# Fitting a nanobody to a BolA/IbaG family protein

A surface that mixes charged and greasy side chains poses an awkward chemical problem. A binder gains by shielding the hydrophobic groups from water, but any polar group it covers along the way needs a new partner. The target here, a BolA/IbaG family iron-sulfur metabolism protein from Xanthomonadales, offered such a mixture across its strands and helices. None of the binders was made or assayed, and all structures and outcomes were computed.

Target sequence: MDSSVIHNLIAQGLPDAQVEVRGDDGVHFEALVVSAAFEGKLPLARHRMVYATLGELMGGAIHALSVRALTPVEAAARFQD

The starting binder was a 119-residue nanobody (VHH) for which no reliable binding geometry could be predicted.

Starting sequence: EVQLVESGGGLVQPGGSLRLSCAASGRTDSIFIMGWFRQAPGQEREFVALIFIKKGSTDYSDSAKGRFTISRDNAKNTVYLQMNSLKPEDTGVYFCAALDRSNWDLTYWGQGTQVTVSS

Predicted structure:
Amino acid sequence: MDSSVIHNLIAQGLPDAQVEVRGDDGVHFEALVVSAAFEGKLPLARHRMVYATLGELMGGAIHALSVRALTPVEAAARFQD
Amino acid sequence: EVQLVESGGGLVQPGGSLRLSCAASGRTDSIFIMGWFRQAPGQEREFVALIFIKKGSTDYSDSAKGRFTISRDNAKNTVYLQMNSLKPEDTGVYFCAALDRSNWDLTYWGQGTQVTVSS
């Protein structure tokens, strides 16, 4: 599976999000998703929002996709550390 | 690698304006986010504004909203911070920063430019 497929699905399902997906081997993927919509939500709720954009694809790939779901403020905080 | 160089700082009276520039060079295609941070003496560095390179979306701290505007000139690999209605509380060293697209734990920092707002 091409990481661009995952990127496009997340971007379509969360249209205000900034999305980067990497996975050179086509099997193990990492996604960085930054959206104001995550504000006030616990990590599990954020991950569910991202997984929902992927639909049935997550059925076989849930343990092969790691997600960093951040608000814009949280993304800015990573510069400091 | 990416190098960031800030310019445009200076001394300005309250109510005045300044425009900061951050020129990026090197592997600039590896940049995902660029932003501005500031630090007053004895205080922690604080977020001011950021811009996402792909979509051009922006976000601001509460203290910057309505007064500061971040923008980017893609052709020059340069990010700007237009600061209006400056207050003494805005005094500090302003740093440009960038987050790497491929290594999300890797950040690049400039050396900073001094902004002083004083009558």
């Amino acid at each position: 599976m091409d990481s661009s497929v995952i990127h496009n699905l997340i971007a379509q399902g969360l249209p205000d999000a900034q999305v980067e997906v990497r996975g050179d081997d086509g099997v193990h993927f990492e996604a960085l998703v930054v959206s104001a919509a995550f504000e006030g939500k616990l990590p599990l709720a954020r991950h569910r929002m991202v997984y929902a954009t992927l639909g049935e694809l997550m059925g076989g790939a849930i343990h092969a996709l790691s997600v960093r779901a951040l608000t814009p403020v949280e993304a800015a905080a990573r510069f400091q550390d | 690698e990416v190098q960031l160089v800030e310019s445009g700082g200076g001394l300005v009276q309250p109510g005045g304006s300044l425009r900061l520039s951050c020129a990026a060079s090197g592997r600039t295609d590896s940049i995902f986010i660029m932003g501005w941070f500031r630090q007053a003496p004895g205080q922690e560095r604080e977020f001011v504004a950021l811009i996402f390179i792909k979509k051009g979306s922006t976000d601001y701290s509460d203290s910057a909203k309505g007064r500061f505007t971040i923008s980017r000139d893609n052709a020059k690999n340069t990010v700007y911070l237009q600061m209006n209605s400056l207050k003494p509380e805005d005094t500090g060293v302003y740093f440009c920063a960038a987050l790497d697209r491929s290594n999300w734990d890797l950040t690049y920092w400039g050396q900073g430019t001094q902004v002083t707002v004083s009558s």

Residues are numbered sequentially along each chain, without an antibody numbering scheme, and CDR1 to CDR3 are the binder's variable loops. Replacements always refer to the binder. Each candidate was built from, and compared with, the best design so far.

## 1. Candidate F32L+F52W

F32L+F52W was predicted to be affinity-enhancing. The binder now took up a defined position, with its L32 in CDR1 against target E20 and its W52 in CDR2 against target Q18 and V34. The broad indole of tryptophan plausibly suited these strand residues, although the two replacements could not be credited separately. Both were carried forward.

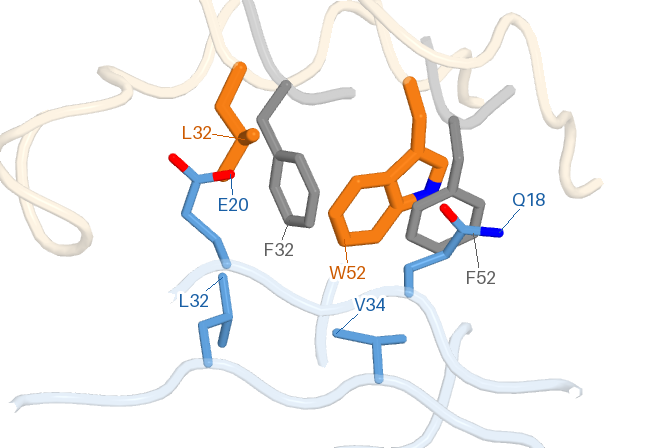
F32L+F52W near target Q18, E20, L32 and V34, with old side chains in gray, new ones in orange and target residues in blue. The close-ups each come from a single predicted structure, whose polar contacts are dashed; a bond that most other predictions lack is treated as absent in the text.

## 2. Candidate K54R

The K54R substitution was roughly neutral with respect to predicted affinity. Neither lysine nor arginine at this CDR2 position held a lasting contact with the target, so exchanging one positive group for another apparently mattered little. The lysine stayed.

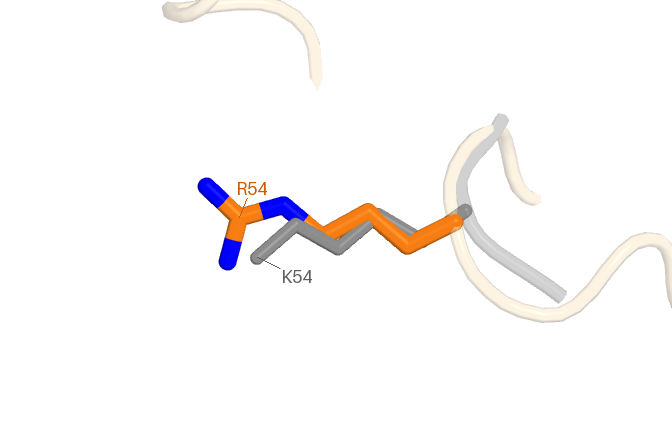
K54R, with no target residue near enough to be drawn.

## 3. Candidate D105Y

In summary, D105Y was a large predicted setback. Binder D105, in CDR3, had formed salt bridges with target R68 and R78, linking a strand to a helix. With tyrosine there, the binder could no longer be placed reliably. A bulky, neutral ring was presumably a poor substitute for a carboxylate beside these arginines, and D105 was retained.

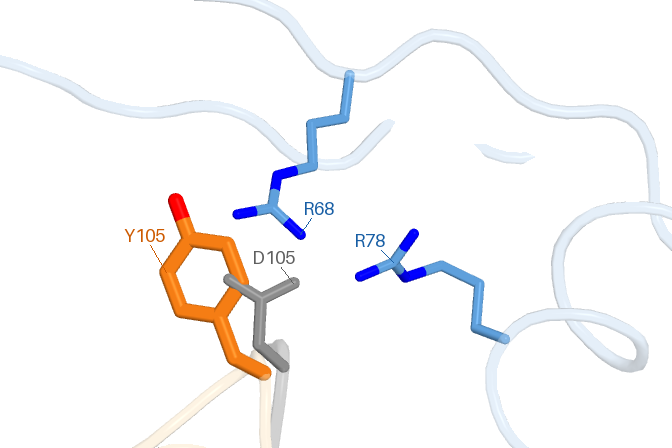
D105Y laid onto the earlier design's pose, with target R68 and R78.

## 4. Candidate W104F

The effect of W104F was to lower predicted affinity. Binder W104, in CDR3, had lain across target strand residues E20, R22, E30, A31, L32 and R68, whereas the phenylalanine variant had no dependable binding geometry. Aromatic character alone seemed insufficient, perhaps because only the larger indole could span this patch. The replacement was dropped.

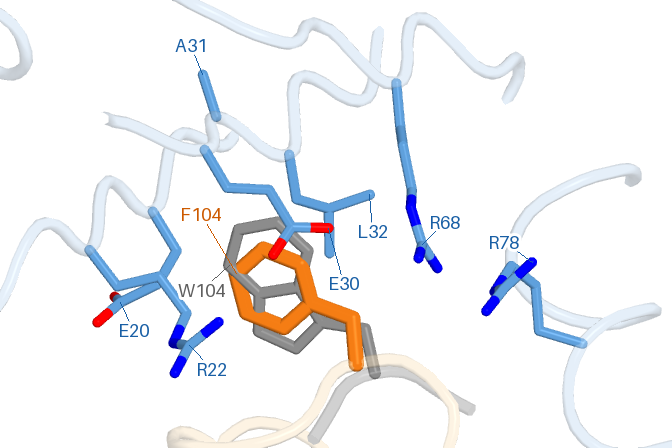
W104F with target E20, R22, E30, A31, L32, R68 and R78.

## 5. Candidate I33V+S57G+T107V

I33V+S57G+T107V was computed to enhance affinity. Binder positions 33 in CDR1 and 107 in CDR3 rested against the helical target residue F79 both before and after. In CDR2, G57 gave up the serine's hydrogen bond to target Q18 and only grazed it, while binder R101 gained packing against target E20.

Exchanging the threonine hydroxyl for a methyl may have suited the phenyl ring of F79, but no replacement was isolated. All three were carried forward.

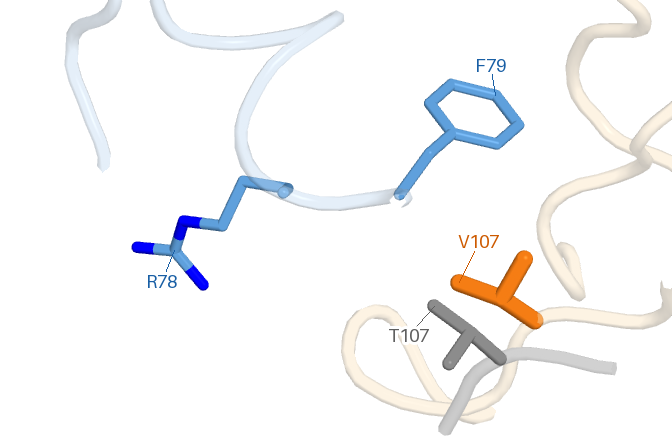
T107V beside target R78 and F79.

## 6. Candidate K55N

The K55N substitution enhanced predicted affinity. Binder K55, in CDR2, had merely brushed target H7, Q18 and V19, but the shorter asparagine hydrogen-bonded to Q18. Its neighbor, binder K54, also gained a hydrogen bond to target H7 and a salt bridge with target E20. A compact amide thus appeared both to find a partner and to let the adjacent lysine engage. N55 joined the best design so far.

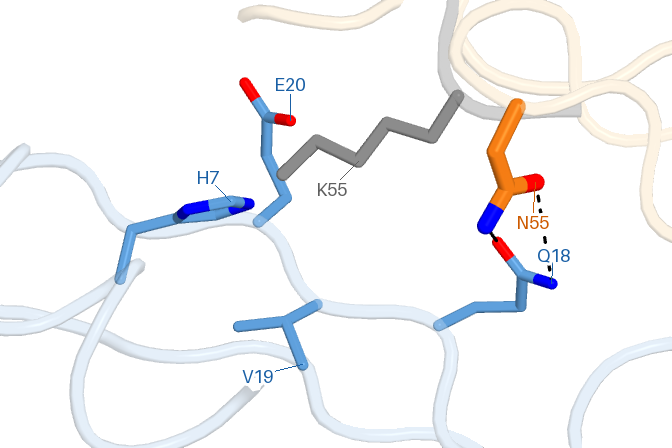
K55N with target H7, Q18, V19 and E20.

## 7. Candidate L99A+W104R

L99A+W104R amounted to a severe setback in the prediction. In CDR3, binder L99 had leaned on target F79 and binder W104 had covered the strands, and the variant lost any well-defined placement. Alanine offered less surface, while arginine brought positive charge to a patch containing target R22 and R68. Either could have contributed, and neither was kept.

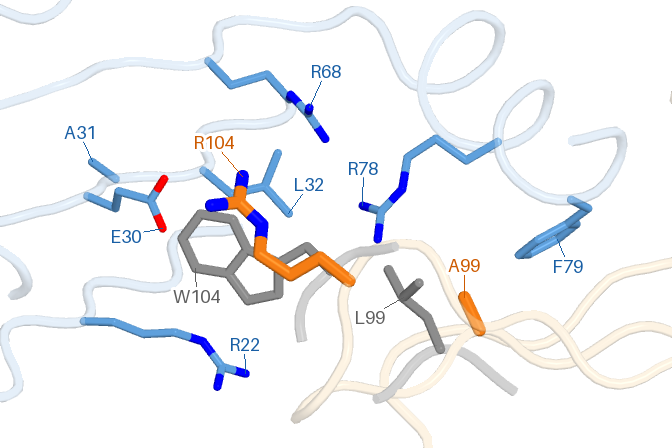
W104R+L99A with target R22, E30, A31, L32, R68, R78 and F79.

## 8. Candidate L50W+R101K

L50W+R101K left predicted affinity about unchanged. At binder position 50 in CDR2, tryptophan kept the leucine's contacts with target A76 and F79 and also reached A75. However, binder V33 lost touch with F79, and K101 in CDR3 lay against target E20 without the arginine's salt bridge. Gains and losses may have canceled, and the best design so far stood.

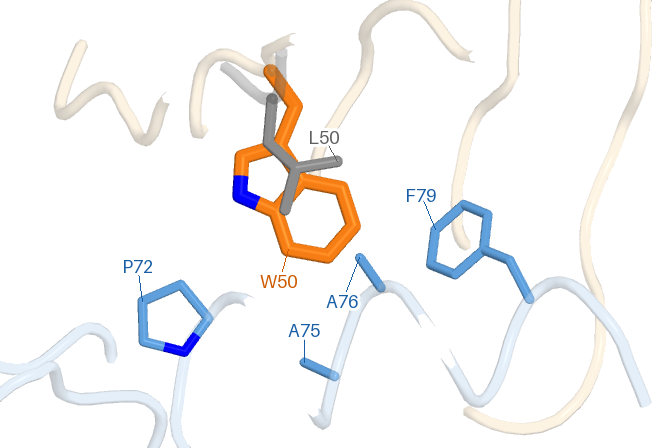
L50W with target P72, A75, A76 and F79.

## 9. Candidate L50V+N103S+V107I

L50V+N103S+V107I was predicted to be strongly affinity-lowering. Binder V50 made no lasting contact where leucine had reached target A76 and F79. The CDR3 contacts changed little: position 103 still skimmed target R22, and position 107 still met F79. A valine too short to reach the helix was the likeliest cause, though it was not examined alone. The set was discarded.

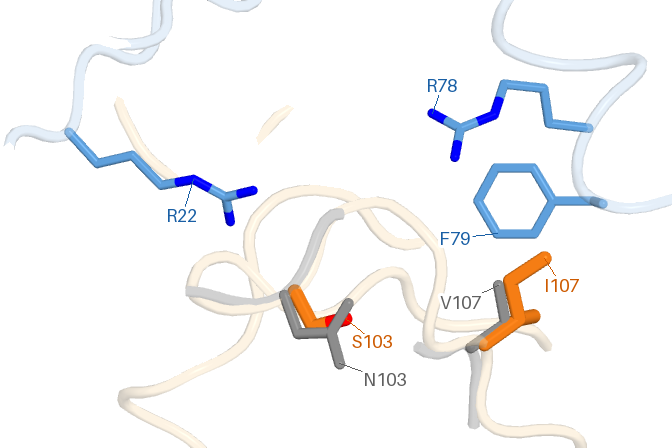
V107I+N103S with target R22, R78 and F79.

## 10. Candidate W52H+K54S

The W52H+K54S substitutions sharply reduced predicted affinity, leaving the binder's position uncertain. Binder W52 had covered target Q18 and V34, and binder K54 had bonded to target H7 and E20. Histidine is smaller and more polar than tryptophan, and serine lacks the reach and charge of lysine, so CDR2 probably lost packing and charge pairing together. Both were rejected.

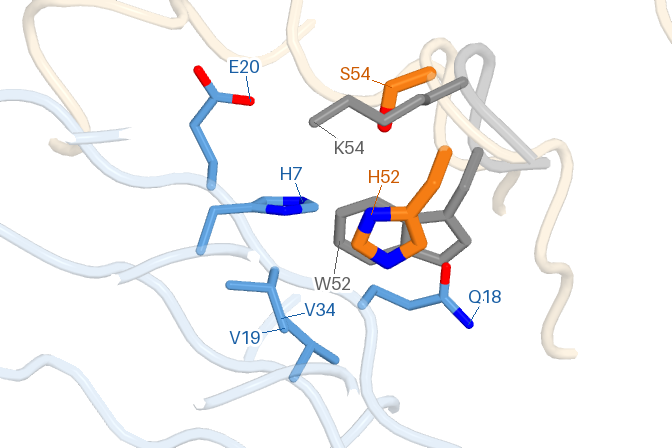
W52H+K54S with target H7, Q18, V19, E20 and V34.

## 11. Candidate R101N

In summary, R101N was a predicted setback. Binder N101 still lay against target E20, but a hydrogen bond replaced the arginine's salt bridge. Binder K54 also lost its hydrogen bond to target H7. In this setting, the neutral amide apparently did not make up for those losses, and R101 remained.

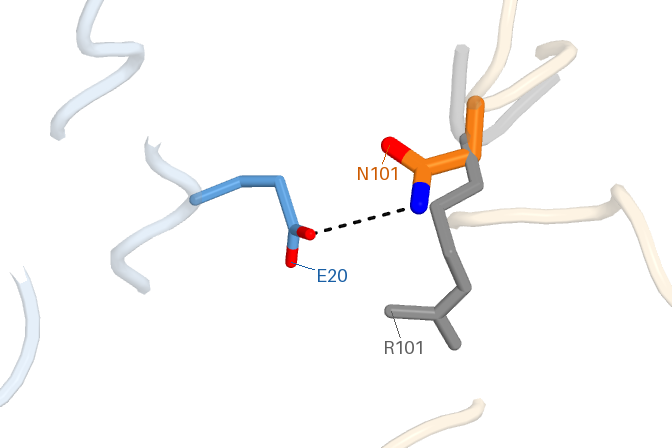
R101N beside target E20.

## 12. Candidate L32Y

The effect of L32Y was a steep fall in predicted affinity. Binder Y32 kept the contact with target E20 and added one with the target's own L32, while binder W104 gained a backbone hydrogen bond to target R78. These added contacts did not explain the decline. The binder kept its leucine.

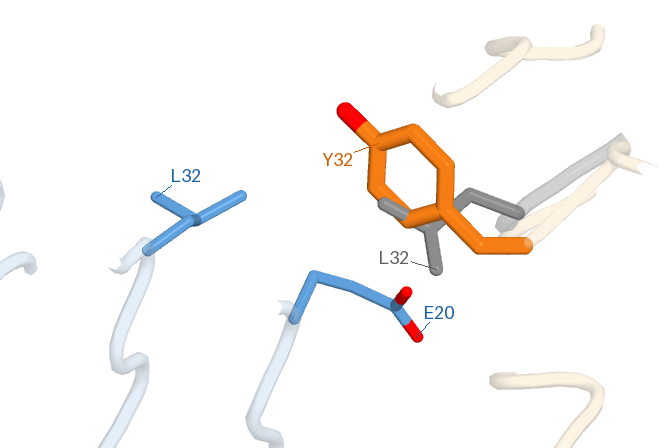
Binder replacement L32Y with target E20 and L32.

## 13. Candidate W52F+L99A+S102Y

W52F+L99A+S102Y was computed to be strongly affinity-lowering, and no trustworthy complex emerged. Previously, binder W52 had covered target Q18 and V34, L99 had touched target F79, and S102 in CDR3 had made a backbone hydrogen bond to target R22. Shrinking two packing side chains at once may have cost too much surface, but the blame could not be divided. None of the three was adopted.

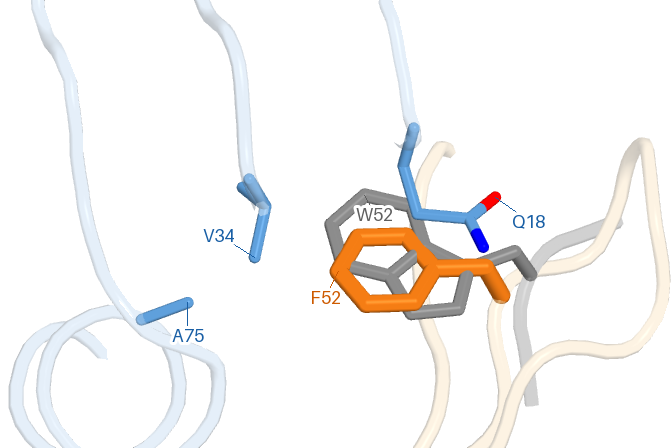
W52F with target Q18, V34 and A75.

## 14. Candidate L32Y+L99Q+S102Y

The L32Y+L99Q+S102Y substitutions enhanced predicted affinity. Binder Y32 again met target E20 and L32. Binder Q99 preserved the packing against target F79, and Y102 preserved the backbone hydrogen bond to target R22, a kind of bond that need not depend on the side chain. Binder W52 additionally reached target A75.

L32Y alone had fared very badly, so its effect evidently depended on the accompanying CDR3 replacements, in a way the contacts did not reveal. All three were carried forward.

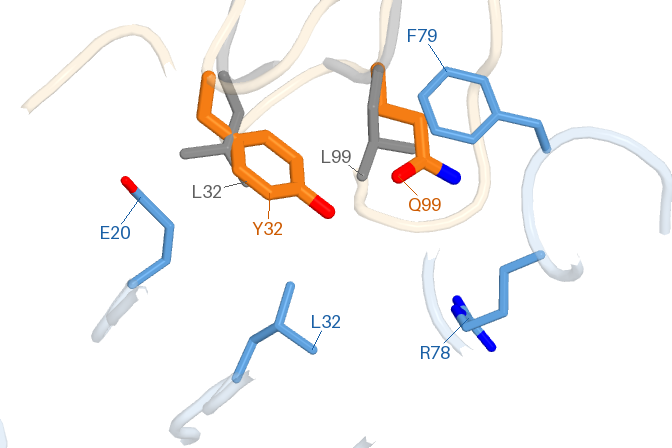
L32Y+L99Q with target E20, L32, R78 and F79.

## 15. Candidate K54R+R101N

K54R+R101N amounted to a predicted improvement. Binder R54 kept the lysine's hydrogen bond to target H7 and salt bridge with target E20, and its flat guanidinium group offered a likely basis for new packing against H7. Binder R101 had by now been only grazing target E20 and R22. N101, in contrast, packed against E20, hydrogen-bonded to it and made a backbone hydrogen bond to R22.

Earlier, K54R had been neutral and R101N unfavorable. The likely difference was that position 54 now engaged the target, while R101 no longer had a salt bridge to lose. Both entered the best design so far.

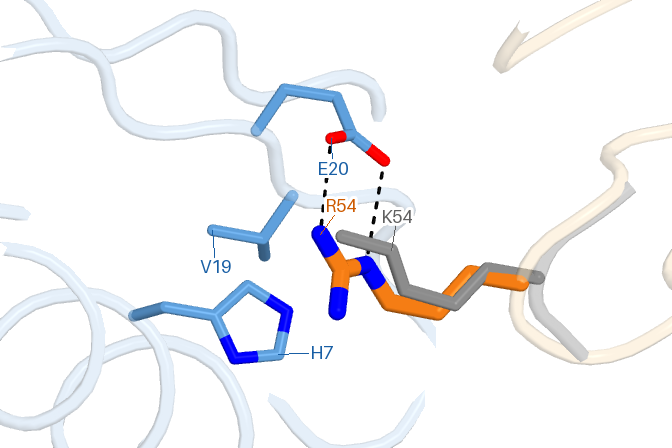
K54R with target H7, V19 and E20.

## 16. Candidate R54E

The effect of R54E was to lower predicted affinity. Binder E54 still hydrogen-bonded to target H7 but no longer packed against it, and its carboxylate sat close to that of target E20. Turning a salt bridge into a repulsion was the probable cost. R54 was retained.

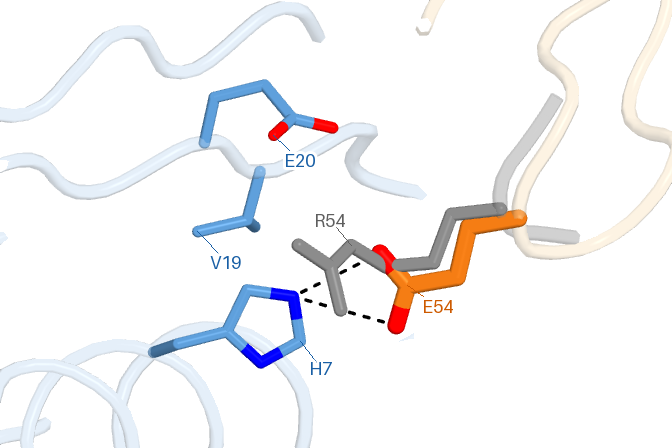
R54E with target H7, V19 and E20.

## 17. Candidate Y32V+A97G

Y32V+A97G was predicted to be strongly affinity-lowering. Binder V32 still touched target E20 but no longer reached target L32, and G97 in CDR3, lacking the alanine methyl, scarcely met target F79. Binder N101 also lost its hydrogen bond and packing with E20. Trimming both side chains seemed to loosen the fit on strand and helix alike, and the pair was dropped.

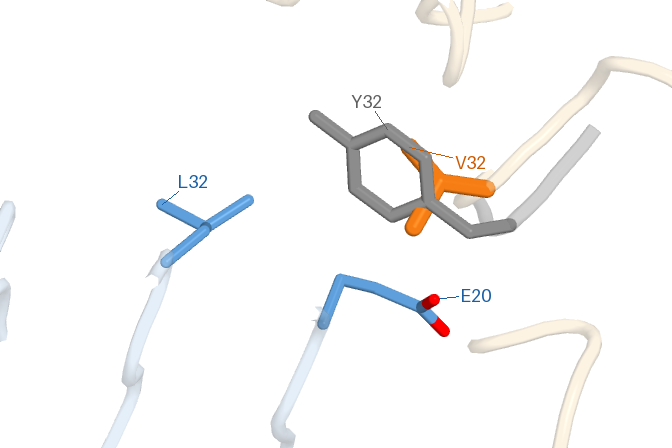
Y32V with target E20 and L32.

## 18. Candidate W52T+N103Q+W104V

The W52T+N103Q+W104V substitutions greatly reduced predicted affinity, and the binder could not be positioned with any certainty. Binder W52 had covered target Q18, V34 and A75, and W104 the broad strand patch, whereas N103 had only skimmed target R22. Exchanging both indoles for small branched side chains was the most plausible explanation. The candidate was set aside.

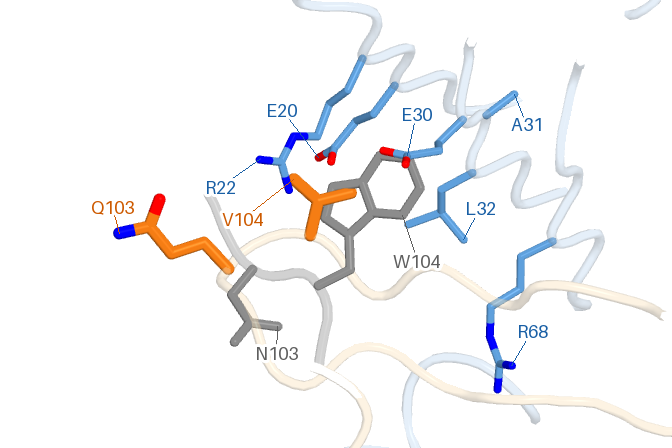
W104V+N103Q with target E20, R22, E30, A31, L32 and R68.

## 19. Candidate R54E+N55G

In summary, R54E+N55G was a large predicted setback, with no settled binding geometry. Binder R54 had engaged target H7 and E20, and N55 had hydrogen-bonded to target Q18. R54E alone had been less damaging, suggesting that glycine added to the harm by removing the amide or making CDR2 more flexible. Neither replacement was kept.

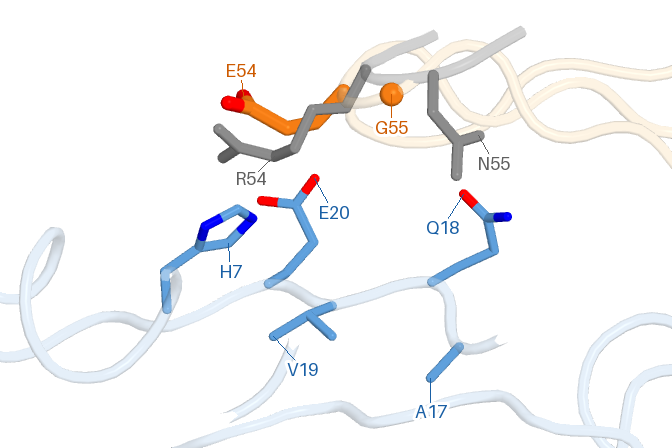
R54E+N55G with target H7, A17, Q18, V19 and E20.

## What this target wants from a binder

Candidate 15 was the best design overall. It was predicted to bind far better than the starting nanobody, through a confidently modelled interface.

Final sequence: EVQLVESGGGLVQPGGSLRLSCAASGRTDSIYVMGWFRQAPGQEREFVALIWIRNGGTDYSDSAKGRFTISRDNAKNTVYLQMNSLKPEDTGVYFCAAQDNYNWDLVYWGQGTQVTVSS

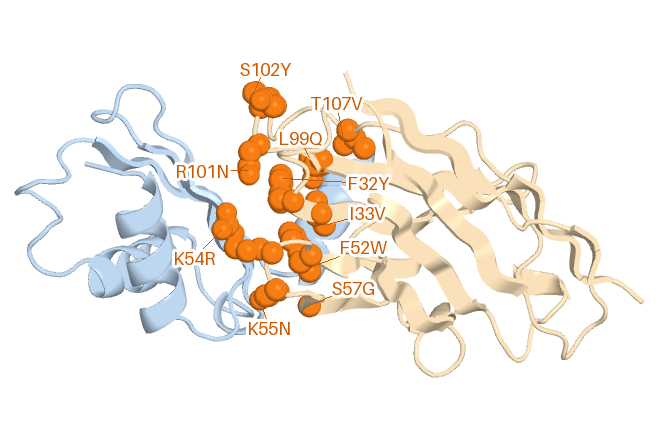
The whole final complex, with the target in pale blue, the binder in pale orange and side chains that differ from the start as orange spheres.

On the target's strands, the predictions favored large aromatic side chains: binder W104 over the patch around target L32, and W52 over target Q18 and V34. Tyrosine at binder position 32 was favored only in the company of Q99 and Y102.

Around target F79, they favored close packing, supplied by binder V33, L50, A97, Q99 and V107 together with framework F37 and W109. Framework R45 and F47, and D59 in CDR2, extended the contact to target Q80, A76 and P72, respectively. The framework residues and D59 were never varied.

Among polar groups, the predictions favored an acid at binder 105 for target R68 and R78, a long positive side chain at 54 for target E20 and H7, and asparagine at 55 for target Q18. Asparagine at 101 suited target E20 in the later design, alongside R54.

The predictions argued against shrinking either of the loop tryptophans, removing the charge at 105 or placing an acid at 54. Combinations that cut positions 50, 97 or 99 down to smaller side chains also fared badly. Extra contacts did not guarantee a computed gain, and the value of a replacement could reverse when the rest of the binder changed.